User: How does a binder grip a helical surface where greasy methionine and aromatic side chains lie among acidic ones? It has to cover the nonpolar groups without stranding the charges. The target is a DUF1871 family protein, and the design is a 94-residue minibinder.

Target sequence: MNPEFNIKMYQILNRWNPMQLEDASEGDMEYYEIMDIIHQKLPHQITVEKIQNVFKFSFDSAPSKSEIEHVIAQIYALDQSCEV

Starting binder: NKPLSEMTPKERNQFLTALAEEYGKLGPKGSEVLEKIIEIGKKNLEPVIYDILVWIGAKISAEKDLEYAMELAKKYLLNPKNAEKFLKAVKRLQ

Computed backbone of the complex, before any changes:
């Protein structure tokens, strides 16, 4: 895993800002938790469920699984850039 | 497999986070070890990364004992906004 991947992953999550926080950096705990989940390389549906639960714990609200899948696809596209 | 002093900052964060998750799952029974991990993190991690370590450890502890998790957050989180956010989240579970 290279450091540029982690930076780009954080940028995707920060710009996504699904809880619409006025200061997007207020979601940093959640974004770092999500990055940890993604690094575990778990099955896709488990990853989506765990990410949704990150937001449910912190905010008592979460984006849909479909919205999460869309963001994960953007992150995986970074990882596969040299294979296409 | 190497001493903490020979690790990169990323390796230190990953190692300490994995240990915090392991011992946090024990709730109060893991408290002696978990709090030592947190103290090591305070000495070796940047403040933002340290607060993430504490957050993850406390959140996992909350699965076993909500009051202990709140005690960890109050005692160890450096940024008071992070402590307030954590306590609000745990209170919803009570």
């Amino acid at each position: 895993m290279n450091p540029e991947f982690n930076i780009k992953m954080y940028q995707i999550l920060n710009r996504w800002n699904p809880m619409q926080l006025e200061d997007a950096s207020e979601g940093d705990m959640e974004y770092y938790e999500i990055m940890d989940i993604i690094h575990q390389k778990l099955p896709h549906q488990i990853t989506v469920e765990k990410i949704q639960n990150v937001f449910k714990f912190s905010f008592d609200s979460a984006p849909s699984k479909s919205e999460i899948e869309h963001v994960i696809a953007q992150i995986y596209a970074l990882d596969q850039s040299c294979e296409v | 497999n190497k001493p903490l002093s020979e690790m990169t900052p990323k390796e230190r964060n990953q190692f300490l986070t994995a240990l915090a998750e392991e011992y946090g799952k024990l709730g109060p029974k893991g408290s002696e070890v978990l709090e030592k991990i947190i103290e090591i993190g305070k000495k070796n991690l940047e403040p933002v990364i340290y607060d993430i370590l504490v957050w993850i450890g406390a959140k996992i502890s909350a699965e076993k004992d909500l009051e202990y998790a709140m005690e960890l957050a109050k005692k160890y989180l450096l940024n008071p906004k992070n402590a307030e956010k954590f306590l609000k989240a745990v209170k919803r579970l009570q």

Expert: All structures and binding effects here are computed predictions, not laboratory measurements. Mutations are in the binder, and each variant is compared with the reference, the best design so far.

User: What does V90W do?

Expert: V90, on binder helix 5, rests against target F57. The mutation is predicted to impair binding severely. No reliable complex emerges, possibly because tryptophan is too bulky for this space.

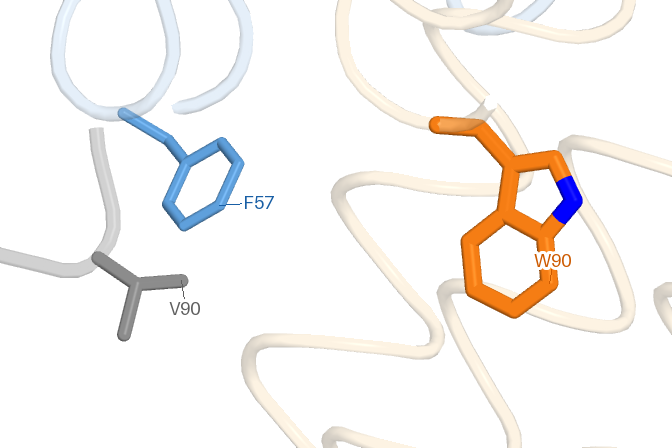
V90W overlaid on the reference pose beside target F57, with the old side chain gray, the new one orange and target residues blue. These views use one predicted model apiece and draw its polar contacts as dashes; only those that persist from model to model count as bonds in the text.

User: And K85N?

Expert: K85, also on helix 5, forms a salt bridge with target E30, hydrogen-bonds to the backbone of target E26 and touches target F59. Predicted affinity is far lower. The binder's placement becomes uncertain; short, neutral asparagine probably cannot replace the charge pair.

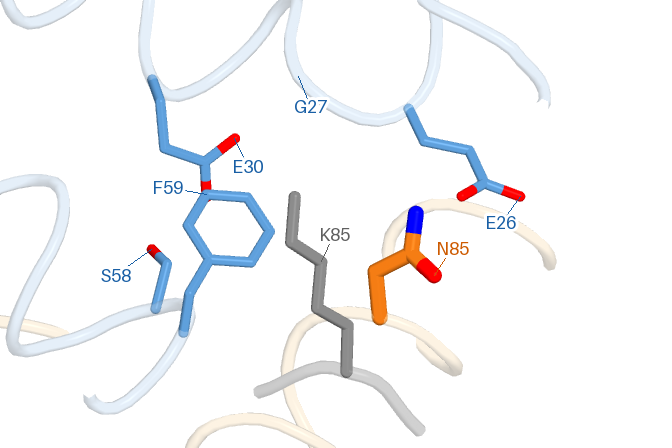
K85N with target E26, E30 and F59.

User: What about K10E?

Expert: K10, on helix 1, only grazes target N6. This mutation is predicted to improve binding and enters the reference. E10 hydrogen-bonds to target N6 and lies against target M1 and P3, which may secure helix 1 near the target's amino terminus.

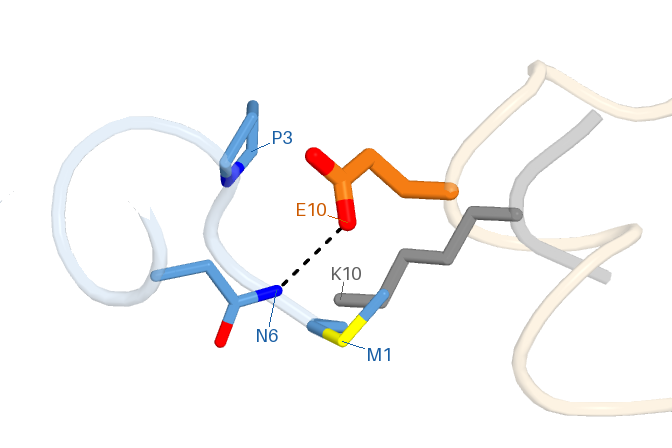
K10E with target M1, P3 and N6.

User: How does R92K fare?

Expert: From helix 5, R92 hydrogen-bonds to the target backbone at F57 and S58 and leans on target D60. The predicted effect is strongly negative, leaving no dependable pose. Lysine keeps the charge, so arginine's reach and multiple hydrogen-bond donors seem to matter.

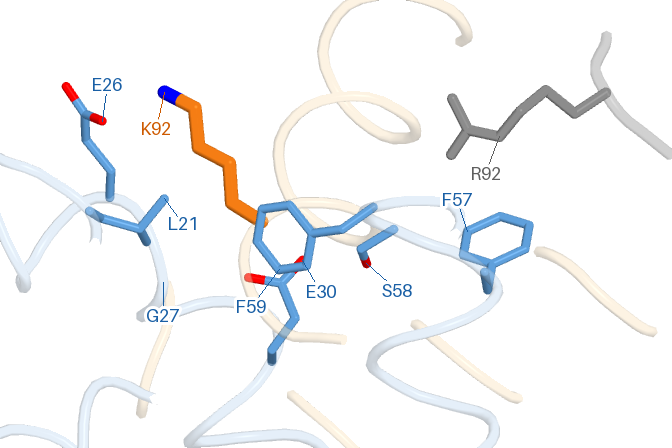
R92K overlaid on the reference pose, with target F57, S58 and F59.

User: And R92Y?

Expert: This replaces the same backbone-binding arginine and is predicted to be highly deleterious. The arrangement of the complex is unresolved, but a rigid ring with one hydroxyl is unlikely to reproduce arginine's hydrogen bonds.

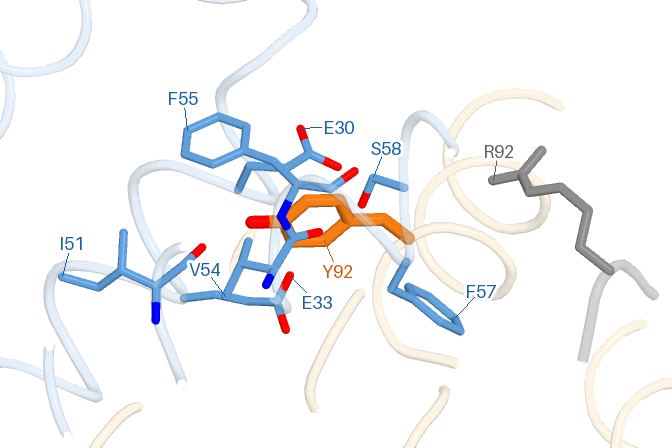
R92Y overlaid on the reference pose, with target V54, F57 and S58.

User: What happens with F86W?

Expert: F86, on helix 5, sits against target F57. Predicted affinity is much lower. W86 still meets that ring, but binder V90 loses it, and binder E10 leaves target P3. The larger indole may push neighboring contacts out of place.

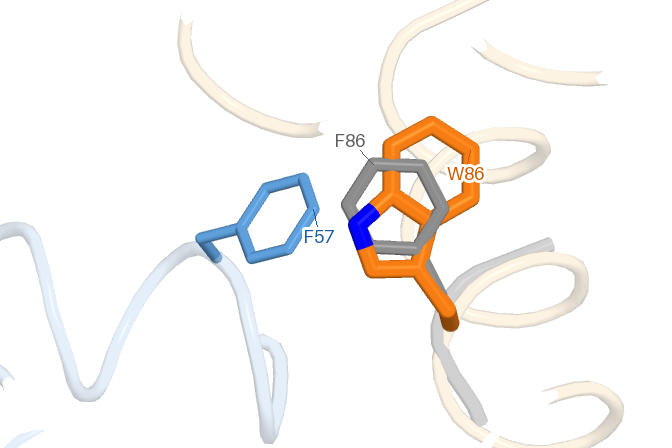
F86W with target F57.

User: What does K59N change?

Expert: K59, on helix 3, lies along target E33 and F57, forming a salt bridge with the glutamate. The mutation is predicted to impair binding greatly, and no trustworthy pose results. Asparagine presumably lacks both the charge to pair with the acid and the hydrocarbon length to cover the ring.

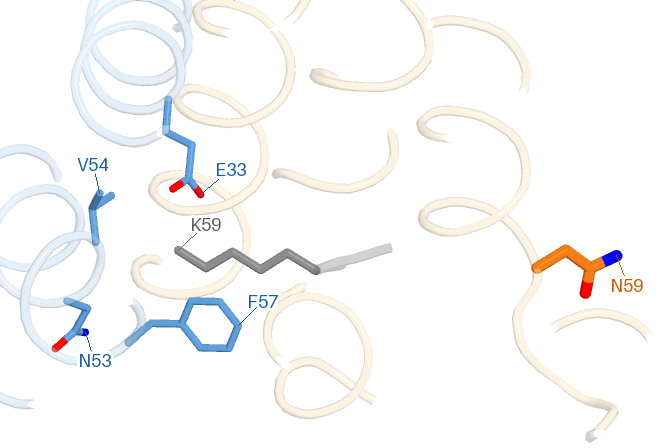
K59N overlaid on the reference pose, with target E33 and F57.

User: How about W55Y?

Expert: W55, on helix 3, contacts target M29 and F57 and hydrogen-bonds to target E33. The predicted effect is negative. Y55 keeps both nonpolar partners and bonds to target S58 instead, while packing is lost between binder K59 and target E33 and between binder V90 and target F57. The smaller ring may support its surroundings less well.

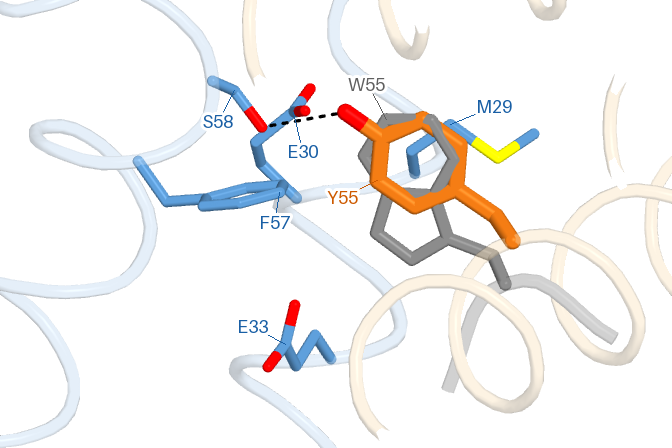
W55Y with target M29, E33, F57 and S58.

User: And K85R?

Expert: The lysine engages target E26, E30 and F59. Swapping it is predicted to be neutral, so the reference keeps K85. R85 retains only the salt bridge to target E30. Taken with K85N, this suggests that a long, positive side chain is the main requirement.

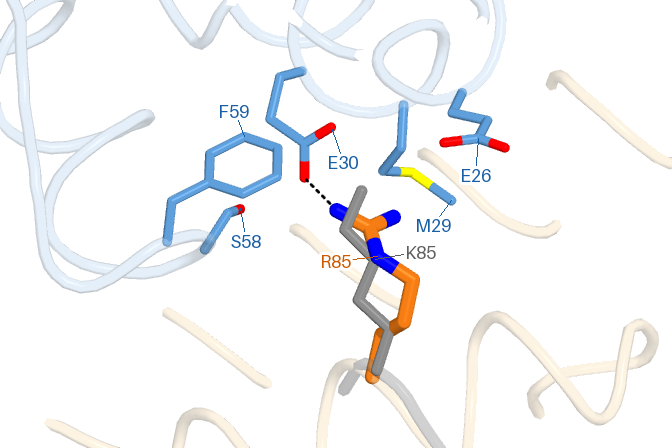
K85R with target E26, E30 and F59.

User: What about R92H?

Expert: The arginine reaches the backbone of target F57 and S58. With histidine, predicted affinity is far lower. The binder cannot be placed with confidence, and the short imidazole side chain probably fails to span that distance.

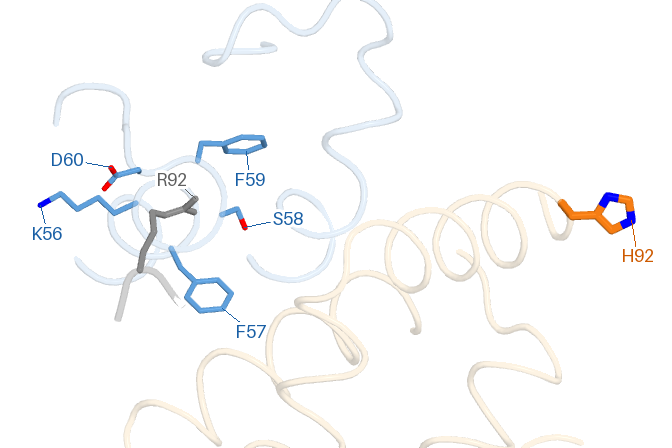
R92H overlaid on the reference pose, with target F57, S58 and D60.

User: What does V90W do with K10E present?

Expert: V90 still touches target F57 in this reference. The mutation is again predicted to be strongly deleterious, with no settled pose. The helix 1 contacts apparently cannot offset the likely crowding.

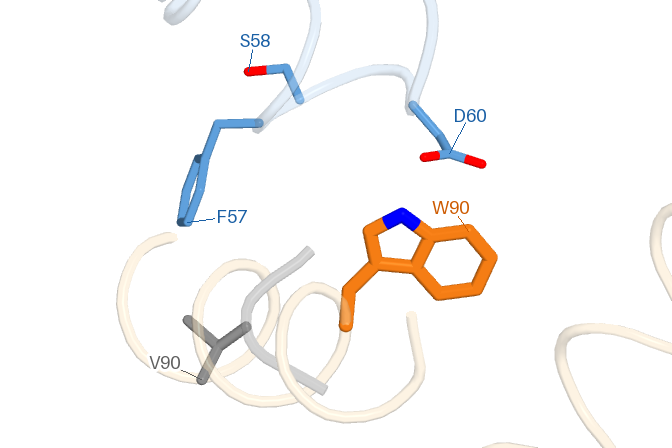
V90W with target F57, S58 and D60.

User: How does Q14R compare?

Expert: Q14, on helix 1, rests on target M1. Predicted affinity is about unchanged, and the reference stands. R14 forms a salt bridge with target D36 and touches target Q40, but gives up the methionine, while binder E10 loses target P3. The gains and losses may cancel.

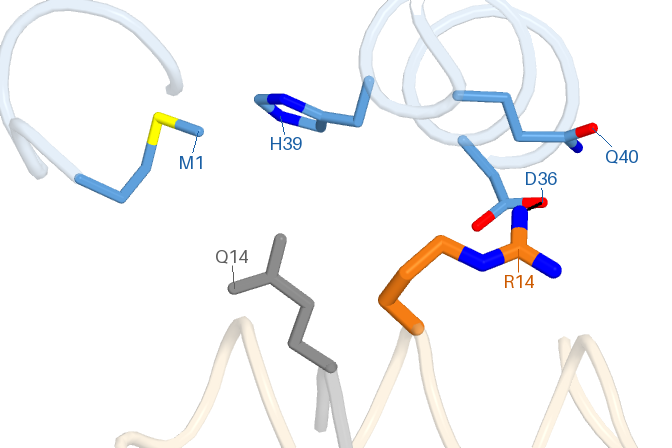
Q14R with target M1, D36 and Q40.

User: And R92I?

Expert: Here the arginine that bonds to the target backbone and touches target D60 becomes a branched hydrocarbon. The predicted effect is sharply negative. No credible pose is available, but isoleucine's side chain cannot donate hydrogen bonds, a plausible cause.

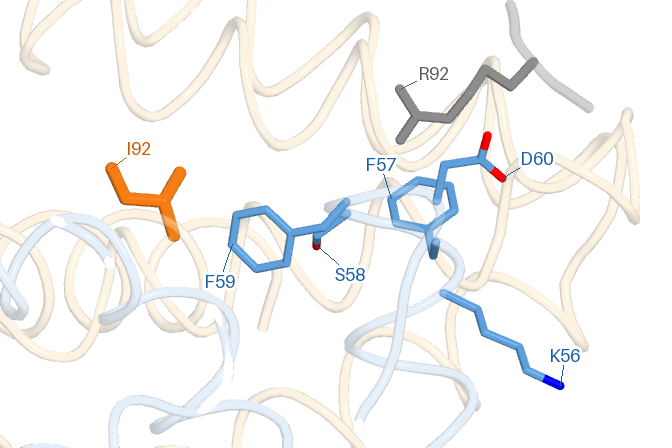
R92I overlaid on the reference pose, with target F57, S58 and D60.

User: What happens with W55H?

Expert: The tryptophan spans target M29 and F57 and bonds to target E33. Histidine is predicted to impair binding severely, leaving the interface uncertain. Tyrosine costs less, so the trend suggests a need for broad, nonpolar ring surface.

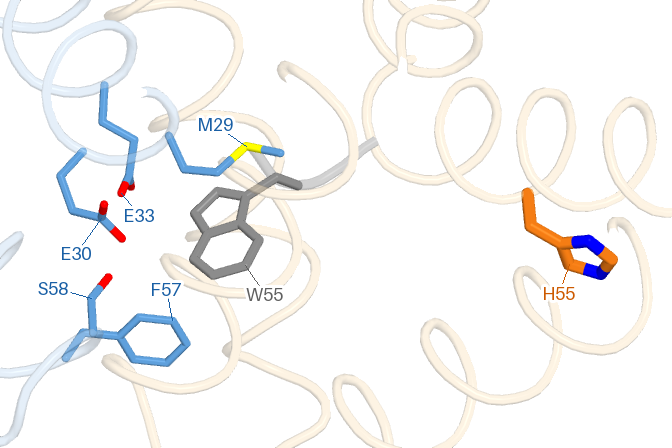
W55H overlaid on the reference pose, with target M29, E33 and F57.

User: How about I56R?

Expert: I56, on helix 3, lies against target E33. The mutation is predicted to be beneficial and joins K10E in the reference. R56 keeps that contact and adds a salt bridge to target D36, while binder E21 no longer sits near that like charge. A cation probably suits this acidic patch better than a hydrocarbon. Binder E10 loses target P3, and binder W55 loses its hydrogen bond to target E33, so neither contact appears essential.

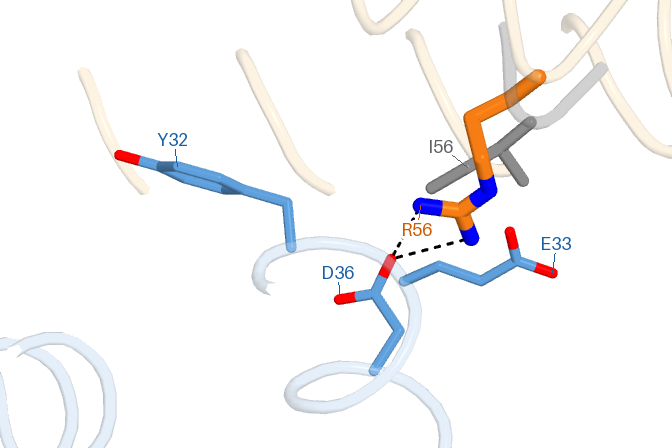
I56R with target Y32, E33 and D36.

User: What does K59H do?

Expert: K59 pairs with target E33 and touches target F57. Predicted affinity is much lower. H59 keeps the ring contact but loses the salt bridge. Binder V48 now meets target D28, M29 and Y32, while binder E10 loses its bond to target N6, and binder I52 and R56 stop packing against target Y32 and E33, respectively. Histidine is mostly uncharged, so, as with asparagine, the missing charge is a likely cause.

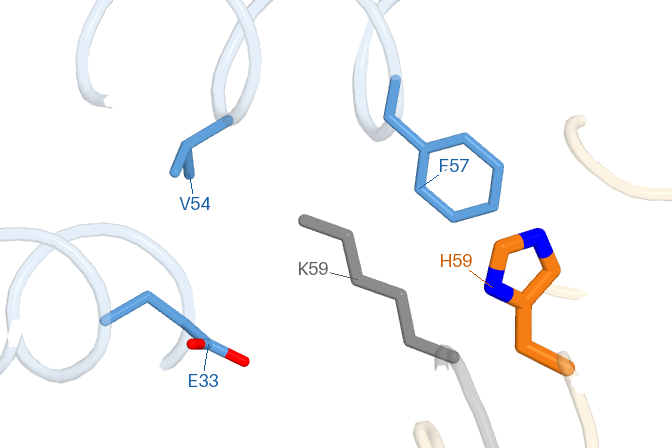
K59H with target E33, V54 and F57.

User: And I52W?

Expert: I52, on helix 3, contacts target M29 and Y32. The predicted effect is positive, and this variant becomes the reference. W52 keeps both partners and extends to target E33, while binder V48 gains target D28 and binder D51 gains target M29. The broader coverage seems to outweigh two costs: binder R56 no longer packs against target E33, and binder E21 is again near target D36.

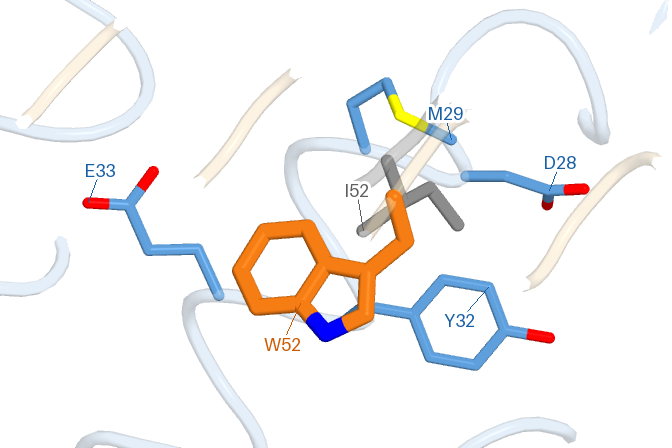
I52W with target D28, M29, Y32 and E33.

User: Which design is best overall?

Expert: K10E+I52W+I56R, which has a confidently modelled interface and far higher predicted affinity than the start.

Final binder: NKPLSEMTPEERNQFLTALAEEYGKLGPKGSEVLEKIIEIGKKNLEPVIYDWLVWRGAKISAEKDLEYAMELAKKYLLNPKNAEKFLKAVKRLQ

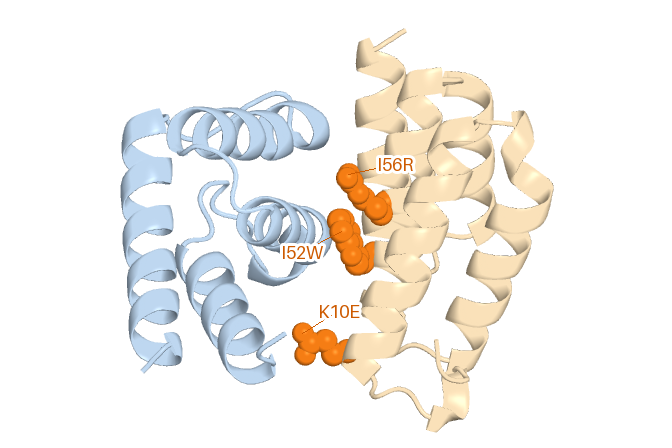
The final complex, with the target pale blue, the binder pale orange and the side chains changed by K10E+I52W+I56R as orange spheres.

User: What does this target want from a binder?

Expert: The predictions favor nonpolar cover for target F57 and M29, bordered by long, positive side chains. On binder helix 3, that means broad rings at W52 and W55, with R56 and K59 facing the target's acidic E33 and D36 patch. On helix 5, binder F86, A89, V90 and L93 surround target F57, lysine or arginine at 85 pairs with target E30, and R92 holds the target backbone. On helix 1, glutamate at 10 is favored over lysine, offering an acceptor to target N6.

The predictions argue against tryptophan at binder positions 86 and 90, smaller rings at 55, short uncharged residues at 59 and 85, and every replacement tried at 92, even lysine.